Student: A glutamine on one of the target's strands sits in the middle of this site. The target is a Flavobacterium protein containing a transcription elongation factor GreA/GreB C-terminal domain, and the binder is a nanobody, numbered sequentially along its chain.

Target: MNPIPTLTLNDYTILRDLIKNNTDARIAKEVNQLSSELNRAIIDKTDKPIAETIVQINSNVEVEDIKTGQKLKIKIVLPRESNVKEGKISVFAPLSVALIGFSKNDEVVWEMPAGVKNIKIVEVTN

Starting nanobody: QVKLEESGGGSVQAGGSLRLSCAASGHISRFSYMGWFRQVPGKEREGVARINTGDGSTWYADSVRDRFTISQDNAKNTVYLQMNSLKLEDTAIYYCTLETIDPATFSPSYIVWGQGTQVTVSS

Modelled complex:
Amino acid sequence: MNPIPTLTLNDYTILRDLIKNNTDARIAKEVNQLSSELNRAIIDKTDKPIAETIVQINSNVEVEDIKTGQKLKIKIVLPRESNVKEGKISVFAPLSVALIGFSKNDEVVWEMPAGVKNIKIVEVTN
Amino acid sequence: QVKLEESGGGSVQAGGSLRLSCAASGHISRFSYMGWFRQVPGKEREGVARINTGDGSTWYADSVRDRFTISQDNAKNTVYLQMNSLKLEDTAIYYCTLETIDPATFSPSYIVWGQGTQVTVSS
Repeated sequence: MNPIPTLTLNDYTILRDLIKNNTDARIAKEVNQLSSELNRAIIDKTDKPIAETIVQINSNVEVEDIKTGQKLKIKIVLPRESNVKEGKISVFAPLSVALIGFSKNDEVVWEMPAGVKNIKIVEVTN
Repeated sequence: QVKLEESGGGSVQAGGSLRLSCAASGHISRFSYMGWFRQVPGKEREGVARINTGDGSTWYADSVRDRFTISQDNAKNTVYLQMNSLKLEDTAIYYCTLETIDPATFSPSYIVWGQGTQVTVSS
């Protein structure tokens, strides 16, 4: 069972606007998955900073594939800022959707295009 | 063109040791992982060990943990697999690999395979 995601009100609002305005049918699955996660998320409406270990827009994240041990460092960015060669992946990328709102040390089971992956969040830097 | 040259396979008695080598050449800058898979006839290939060539971090399958060690010589673009305390079940064809990871899906996007080298462990 995956944990319950937590987002700031600001990130929640940005992500909902991106979902609402999306016209690209090629990413409809990821858009729907993100919408589903946002529907169940805890939204932190306080003015206080959210915990430093929670994955947010612009987070630098290190992940590990639990089954293979492969690691990857990425930065989660807005779609227009995407640059895969620099490790900057859109909030709509399947990996980004799997991570947003979760915390360092969380383990996430997620359906990727190539199948189900078991992912550990090793490090988050905001 | 990317090329993998494996060496070091052979026959050994159970409890013995072997050291495999794999040298990579060609346009390899896009790859971040080198490693080893093995295949027993009639079974799927399984991962044995991997090393991130940039930061040196390693991974091992549970069946070989504490017996096998992967290491690298970055100046030669070469990785080594030291196999100690070999068991009959370690008999397989061992394949060297180079991999890239697609950051959008956290999945291998391109894998180069060596020709394979036979390791045979006898009692």

How do they meet?

Tutor: That glutamine, Q70, touches the nanobody's Y33 and R50 and hydrogen-bonds to its E99. Nearby, CDR3 sets F106 among target residues including V63, L72, L95 and I119. Every structure here, and every gain, loss or tie in binding, is a computed estimate rather than a measurement. Each mutant is compared with the parent, the best design so far.

Student: What does Y33L in CDR1 do?

Tutor: Computed binding goes up, and this becomes the parent. Leucine still touches target Q70 but gives up tyrosine's hydrogen bond to the K71 backbone. Binder R30 gains a bond to the target's E86 backbone, and binder F31 meets L72 and G87, so the smaller residue may let the loop settle differently.

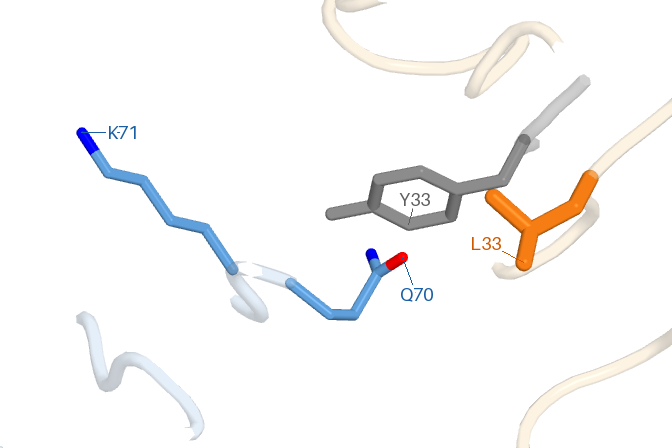
Y33L, with the old side chain gray, the new one orange, and target Q70 and K71 blue. Here and below, any dashes link polar atoms that lie close in one sampled model; the description keeps to bonds found in a majority of the models.

Student: And G54S in CDR2?

Tutor: Predicted affinity decreases. Neither residue holds a target contact, but the new R30 and F31 contacts vanish, while binder I101 meets target Q70 and L72. The effect seems indirect.

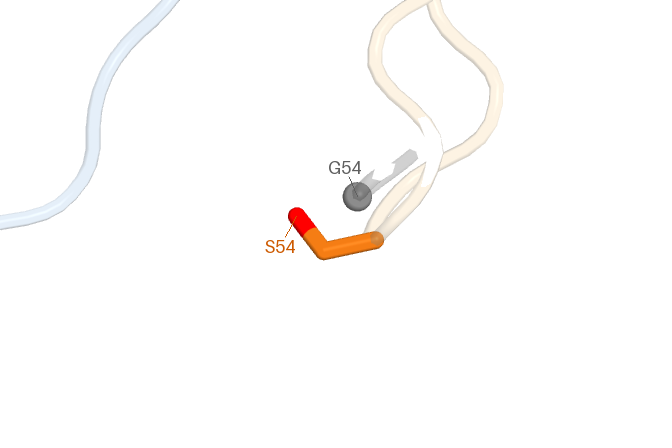
G54S, with no target residue near enough to draw.

Student: What about L33S/E99D, in CDR1 and CDR3?

Tutor: It ranks better, and both swaps carry forward. Serine leaves target Q70, while aspartate makes a hydrogen bond to it that the parent's glutamate no longer makes. The R30 and F31 contacts go, but framework F37 reaches target T68, and binder R50 bonds to the T68 backbone and touches G69. Shorter side chains may let this stretch sit closer, though neither swap can take sole credit.

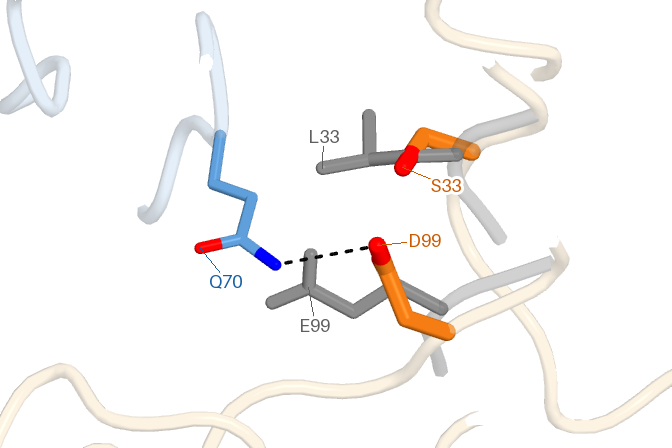
L33S/E99D beside target Q70, with the old binder overlaid on the new pose.

Student: How does Y110E in CDR3 fare?

Tutor: It is predicted to bind more tightly and becomes the parent. Neither tyrosine nor glutamate touches the target consistently, so the contacts don't explain the gain.

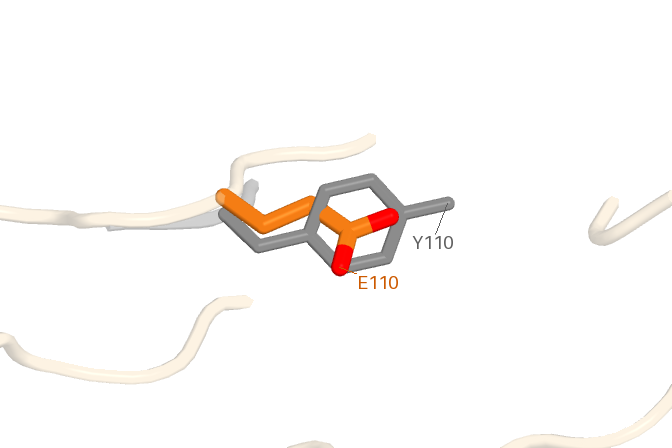
Y110E, with no target residue in drawing range.

Student: And T53I in CDR2?

Tutor: Computed binding is about the same, so the parent stays. Neither side chain has a lasting target partner.

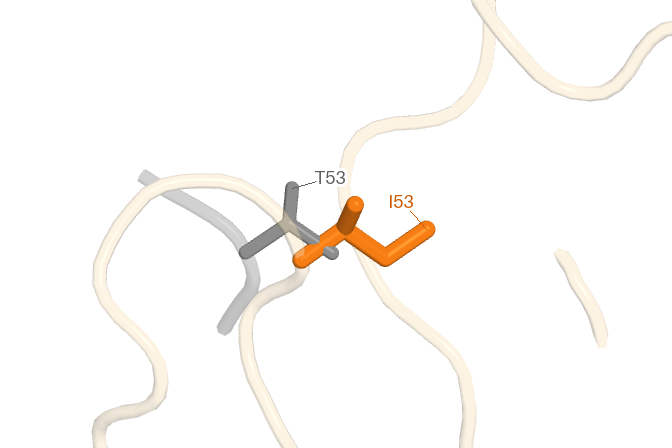
T53I, with no target residue close enough to show.

Student: What happens with S33Y?

Tutor: Predicted affinity decreases sharply. Tyrosine regains its contact with target Q70 and its bond to the K71 backbone, but binder F37 and R50 lose their hold on target T68 and G69. Its bulk probably props that stretch away, costing more than the hydrogen bond returns.

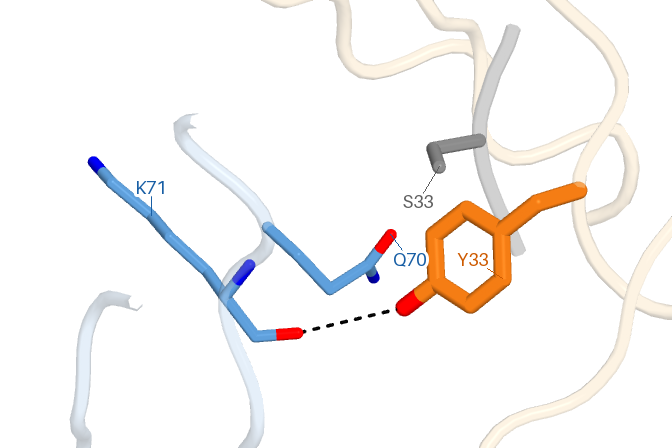
S33Y beside target Q70 and K71.

Student: What about I101Q in CDR3?

Tutor: It ranks far worse. Isoleucine rests against target Q70 and L72, and the mutant has no reliably predicted placement. A polar amide may be a poor neighbor for that leucine.

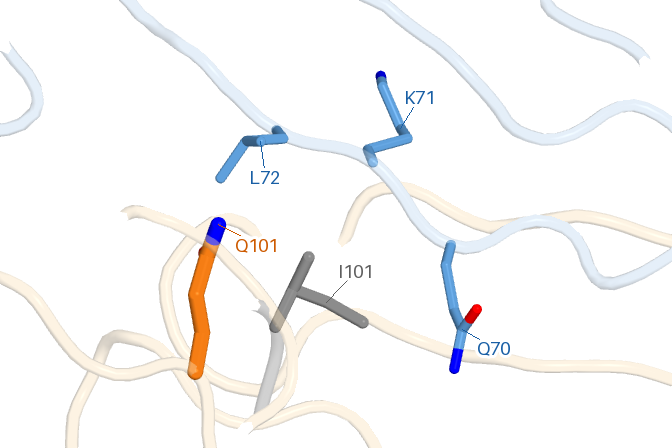
I101Q overlaid on the parent's pose, with target Q70, K71 and L72.

Student: And R50P/P103V, in CDR2 and CDR3?

Tutor: Computed binding goes down steeply, and the docking is uncertain. In the parent, R50 bonds to the target's T68 backbone, and P103 lies against target L72 and V84. Proline cannot supply arginine's hydrogen bond, and valine could loosen CDR3, so either swap might be responsible.

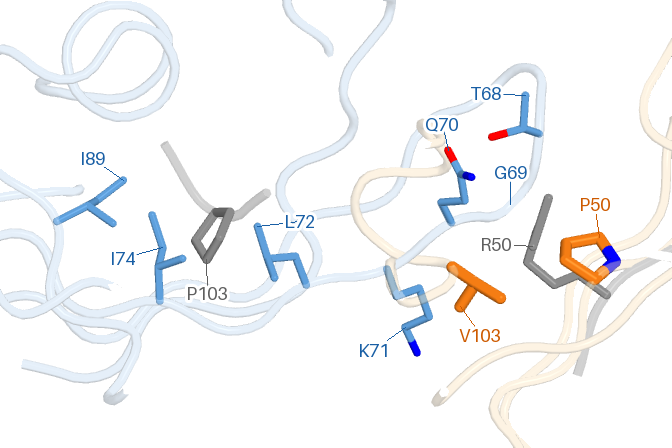
R50P/P103V overlaid on the parent's pose, with target residues including T68, Q70, L72 and I89.

Student: What does W59M in CDR2 do?

Tutor: This is expected to be a much weaker binder. Tryptophan covers target K67, T68 and G69, and flexible methionine probably cannot replace its broad, flat ring. The mutant's position is too uncertain to check that.

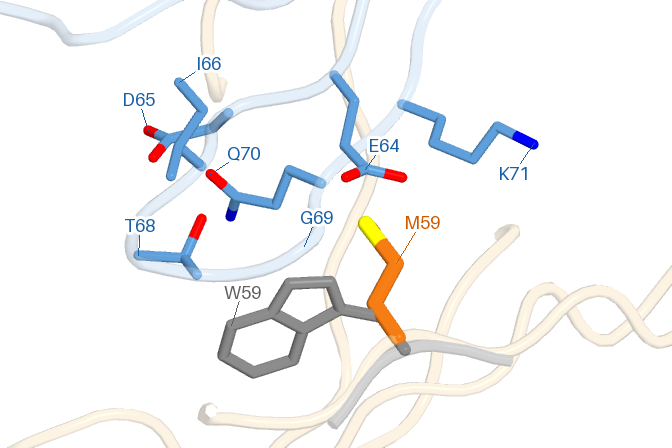
W59M overlaid on the parent's pose, with target residues including E64, T68 and G69.

Student: How about R50K/T105D?

Tutor: It ranks far worse, with no trustworthy pose. Lysine keeps the charge but may miss arginine's bond to the target's T68 backbone. In CDR3, aspartate puts a charge where threonine touches the target's nonpolar P113. The two effects cannot be separated.

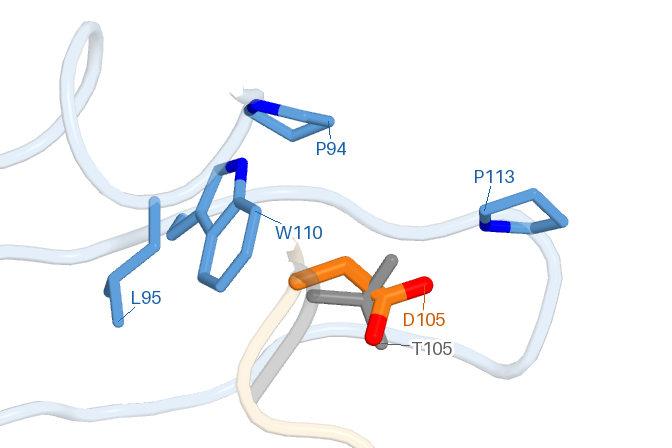
T105D with target P94, L95, W110 and P113.

Student: What does G54S do on the present parent?

Tutor: Predicted affinity is essentially unchanged. Position 54 still has no steady partner, although binder S57 loses its hydrogen bond to target K71. The same swap ranks worse on the earlier parent, so its cost appears to depend on the surrounding interface.

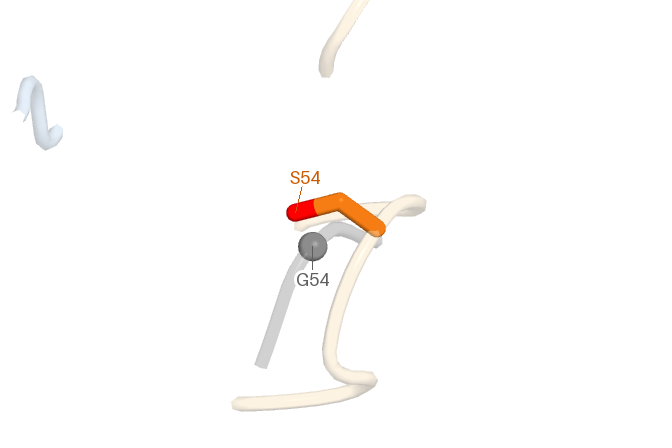
G54S, with no target residue within drawing distance.

Student: And T53I/G54S together?

Tutor: They rank about level with the parent, which stays. Neither position engages the target. Binder N52 leaves target K71, and binder D55 moves away from the like charge of target E62, changes that may offset each other.

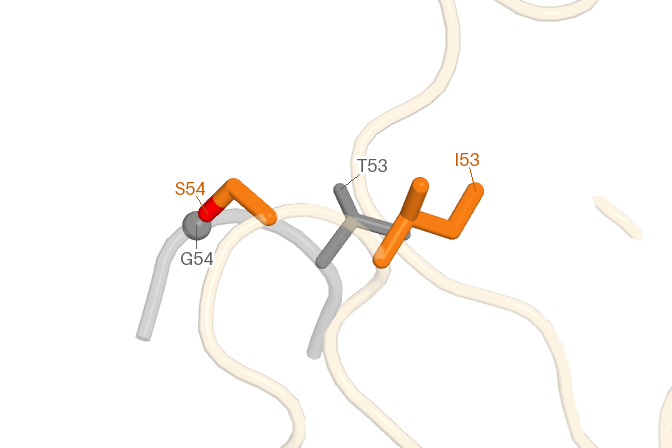
T53I/G54S, with no target residue near enough to show.

Student: What about N52S in the same loop?

Tutor: Computed binding holds roughly steady. The shorter serine drops asparagine's contact with target K71. Binder S57 also loses K71 and binder I101 loses L72, while binder D55 parts from target E62. These K71 contacts look dispensable.

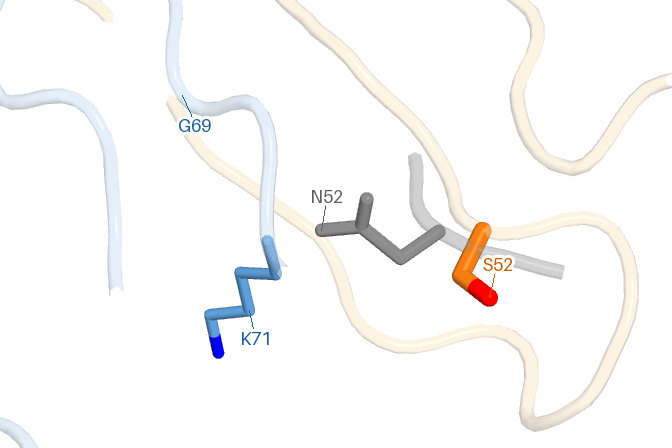
N52S with target G69 and K71.

Student: How does F106Y in CDR3 fare?

Tutor: It is predicted to bind far more weakly. Phenylalanine nestles among target V63, L72, L95 and I119, and its backbone bonds to target K117. An added hydroxyl may find neither room nor a partner there, but the mutant gives no dependable structure to confirm it.

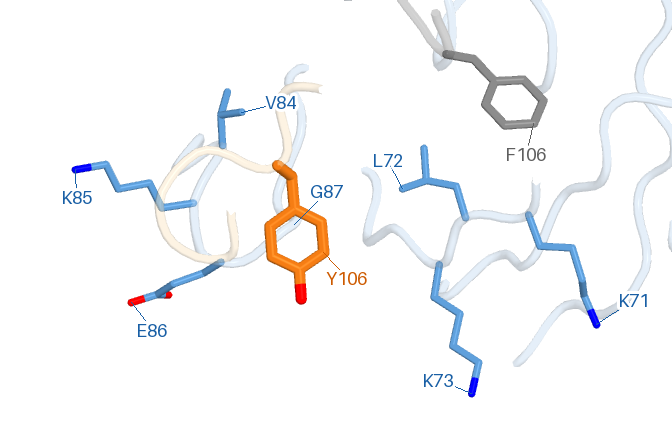
F106Y overlaid on the parent's pose, with target residues including K71, L72 and V84.

Student: And S33Y/P103A?

Tutor: Predicted affinity decreases greatly, and no convincing pose emerges. Alanine removes the proline ring that meets target L72 and V84. However, S33Y alone already ranks far worse, so this says little about alanine.

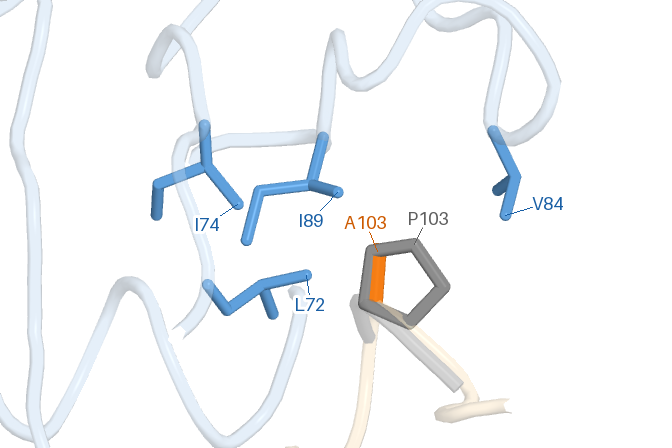
P103A with target L72, I74, V84 and I89.

Student: What happens with W59Y/D99A?

Tutor: It ranks far worse. Tyrosine keeps target G69 but trades K67 and T68 for E64 and K71, while alanine loses aspartate's bond to Q70. Binder S33 picks up a bond to Q70, yet binder R50 lets go of T68 and G69. Either swap, or both, could account for the drop.

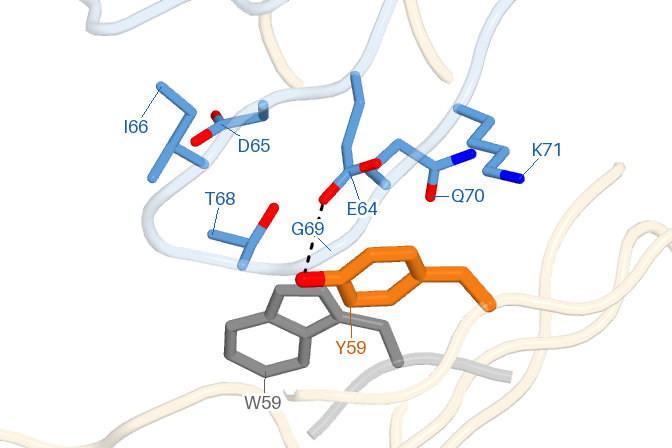
W59Y with target residues including E64, T68, G69 and K71.

Student: What about D55Y/P108R, in CDR2 and CDR3?

Tutor: Computed binding goes down a long way. Tyrosine removes the like-charge pairing with target E62, touches target K73 and bonds to its backbone. Arginine, like proline, only grazes target Q70. The binder gains contacts at target L72, G87 and I89, but its F37 and R50 release T68 and G69, apparently a poor trade.

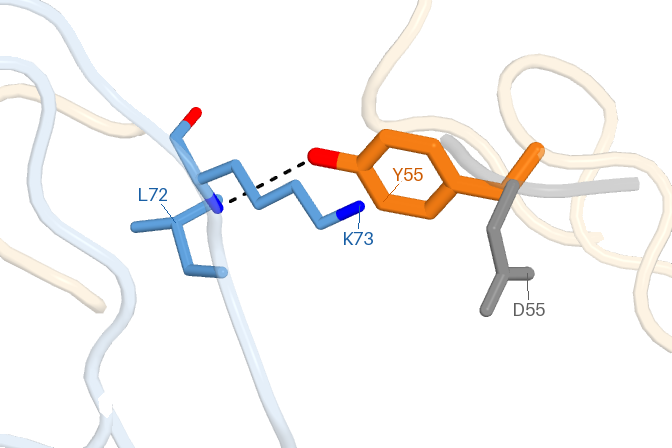
D55Y near target L72 and K73, with the old binder overlaid on the new pose.

Student: And D55Y alone?

Tutor: It is expected to be a weaker binder. Tyrosine again replaces the charge near target E62 and leans on K73, but binder S57 loses target K71 and binder I101 loses L72. N52S sheds those same contacts at little cost, so they don't fully explain this. The milder drop suggests that P108R adds to the damage in the double mutant.

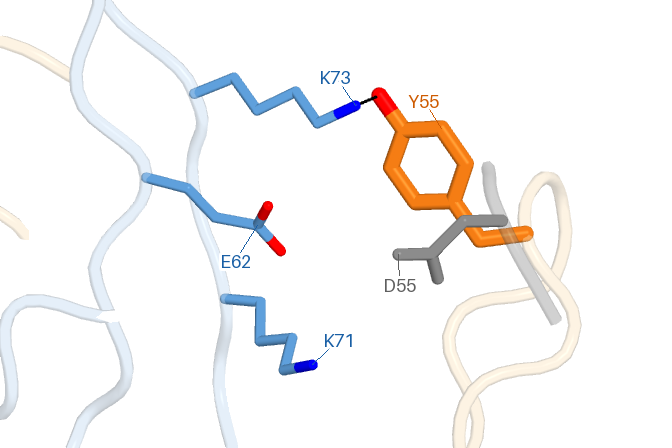
D55Y with target E62, K71 and K73.

Student: Which design comes out best?

Tutor: The one carrying Y33S/E99D/Y110E, which ranks far better than the start and has a confidently predicted interface.

Its sequence: QVKLEESGGGSVQAGGSLRLSCAASGHISRFSSMGWFRQVPGKEREGVARINTGDGSTWYADSVRDRFTISQDNAKNTVYLQMNSLKLEDTAIYYCTLDTIDPATFSPSEIVWGQGTQVTVSS

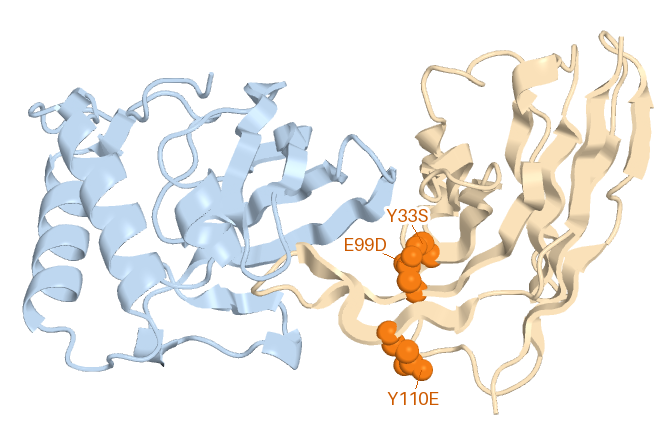
The final complex, with the target pale blue, the binder pale orange and the side chains that differ from the start as orange spheres.

Student: So what does this target want from a binder?

Tutor: The predictions favor a largely nonpolar CDR3 surface against the patch around target L72: phenylalanine at 106, isoleucine at 101 and probably proline at 103, with the A104 backbone bonded to that of target L95. They also favor a close fit along target K67 to Q70, using the binder's broad W59 ring, R50 and F37. Beside Q70 they prefer a small residue at binder position 33 together with a hydrogen-bonding aspartate at 99. Glutamate at binder position 110 helps for reasons the contacts don't reveal, while positions 52 to 54 tolerate the swaps tried on this design.

They disfavor tyrosine at binder positions 33 and 55, added polarity at 101 or 106, and methionine at 59. New contacts that come at the expense of the hold on target T68 are predicted to be a bad bargain.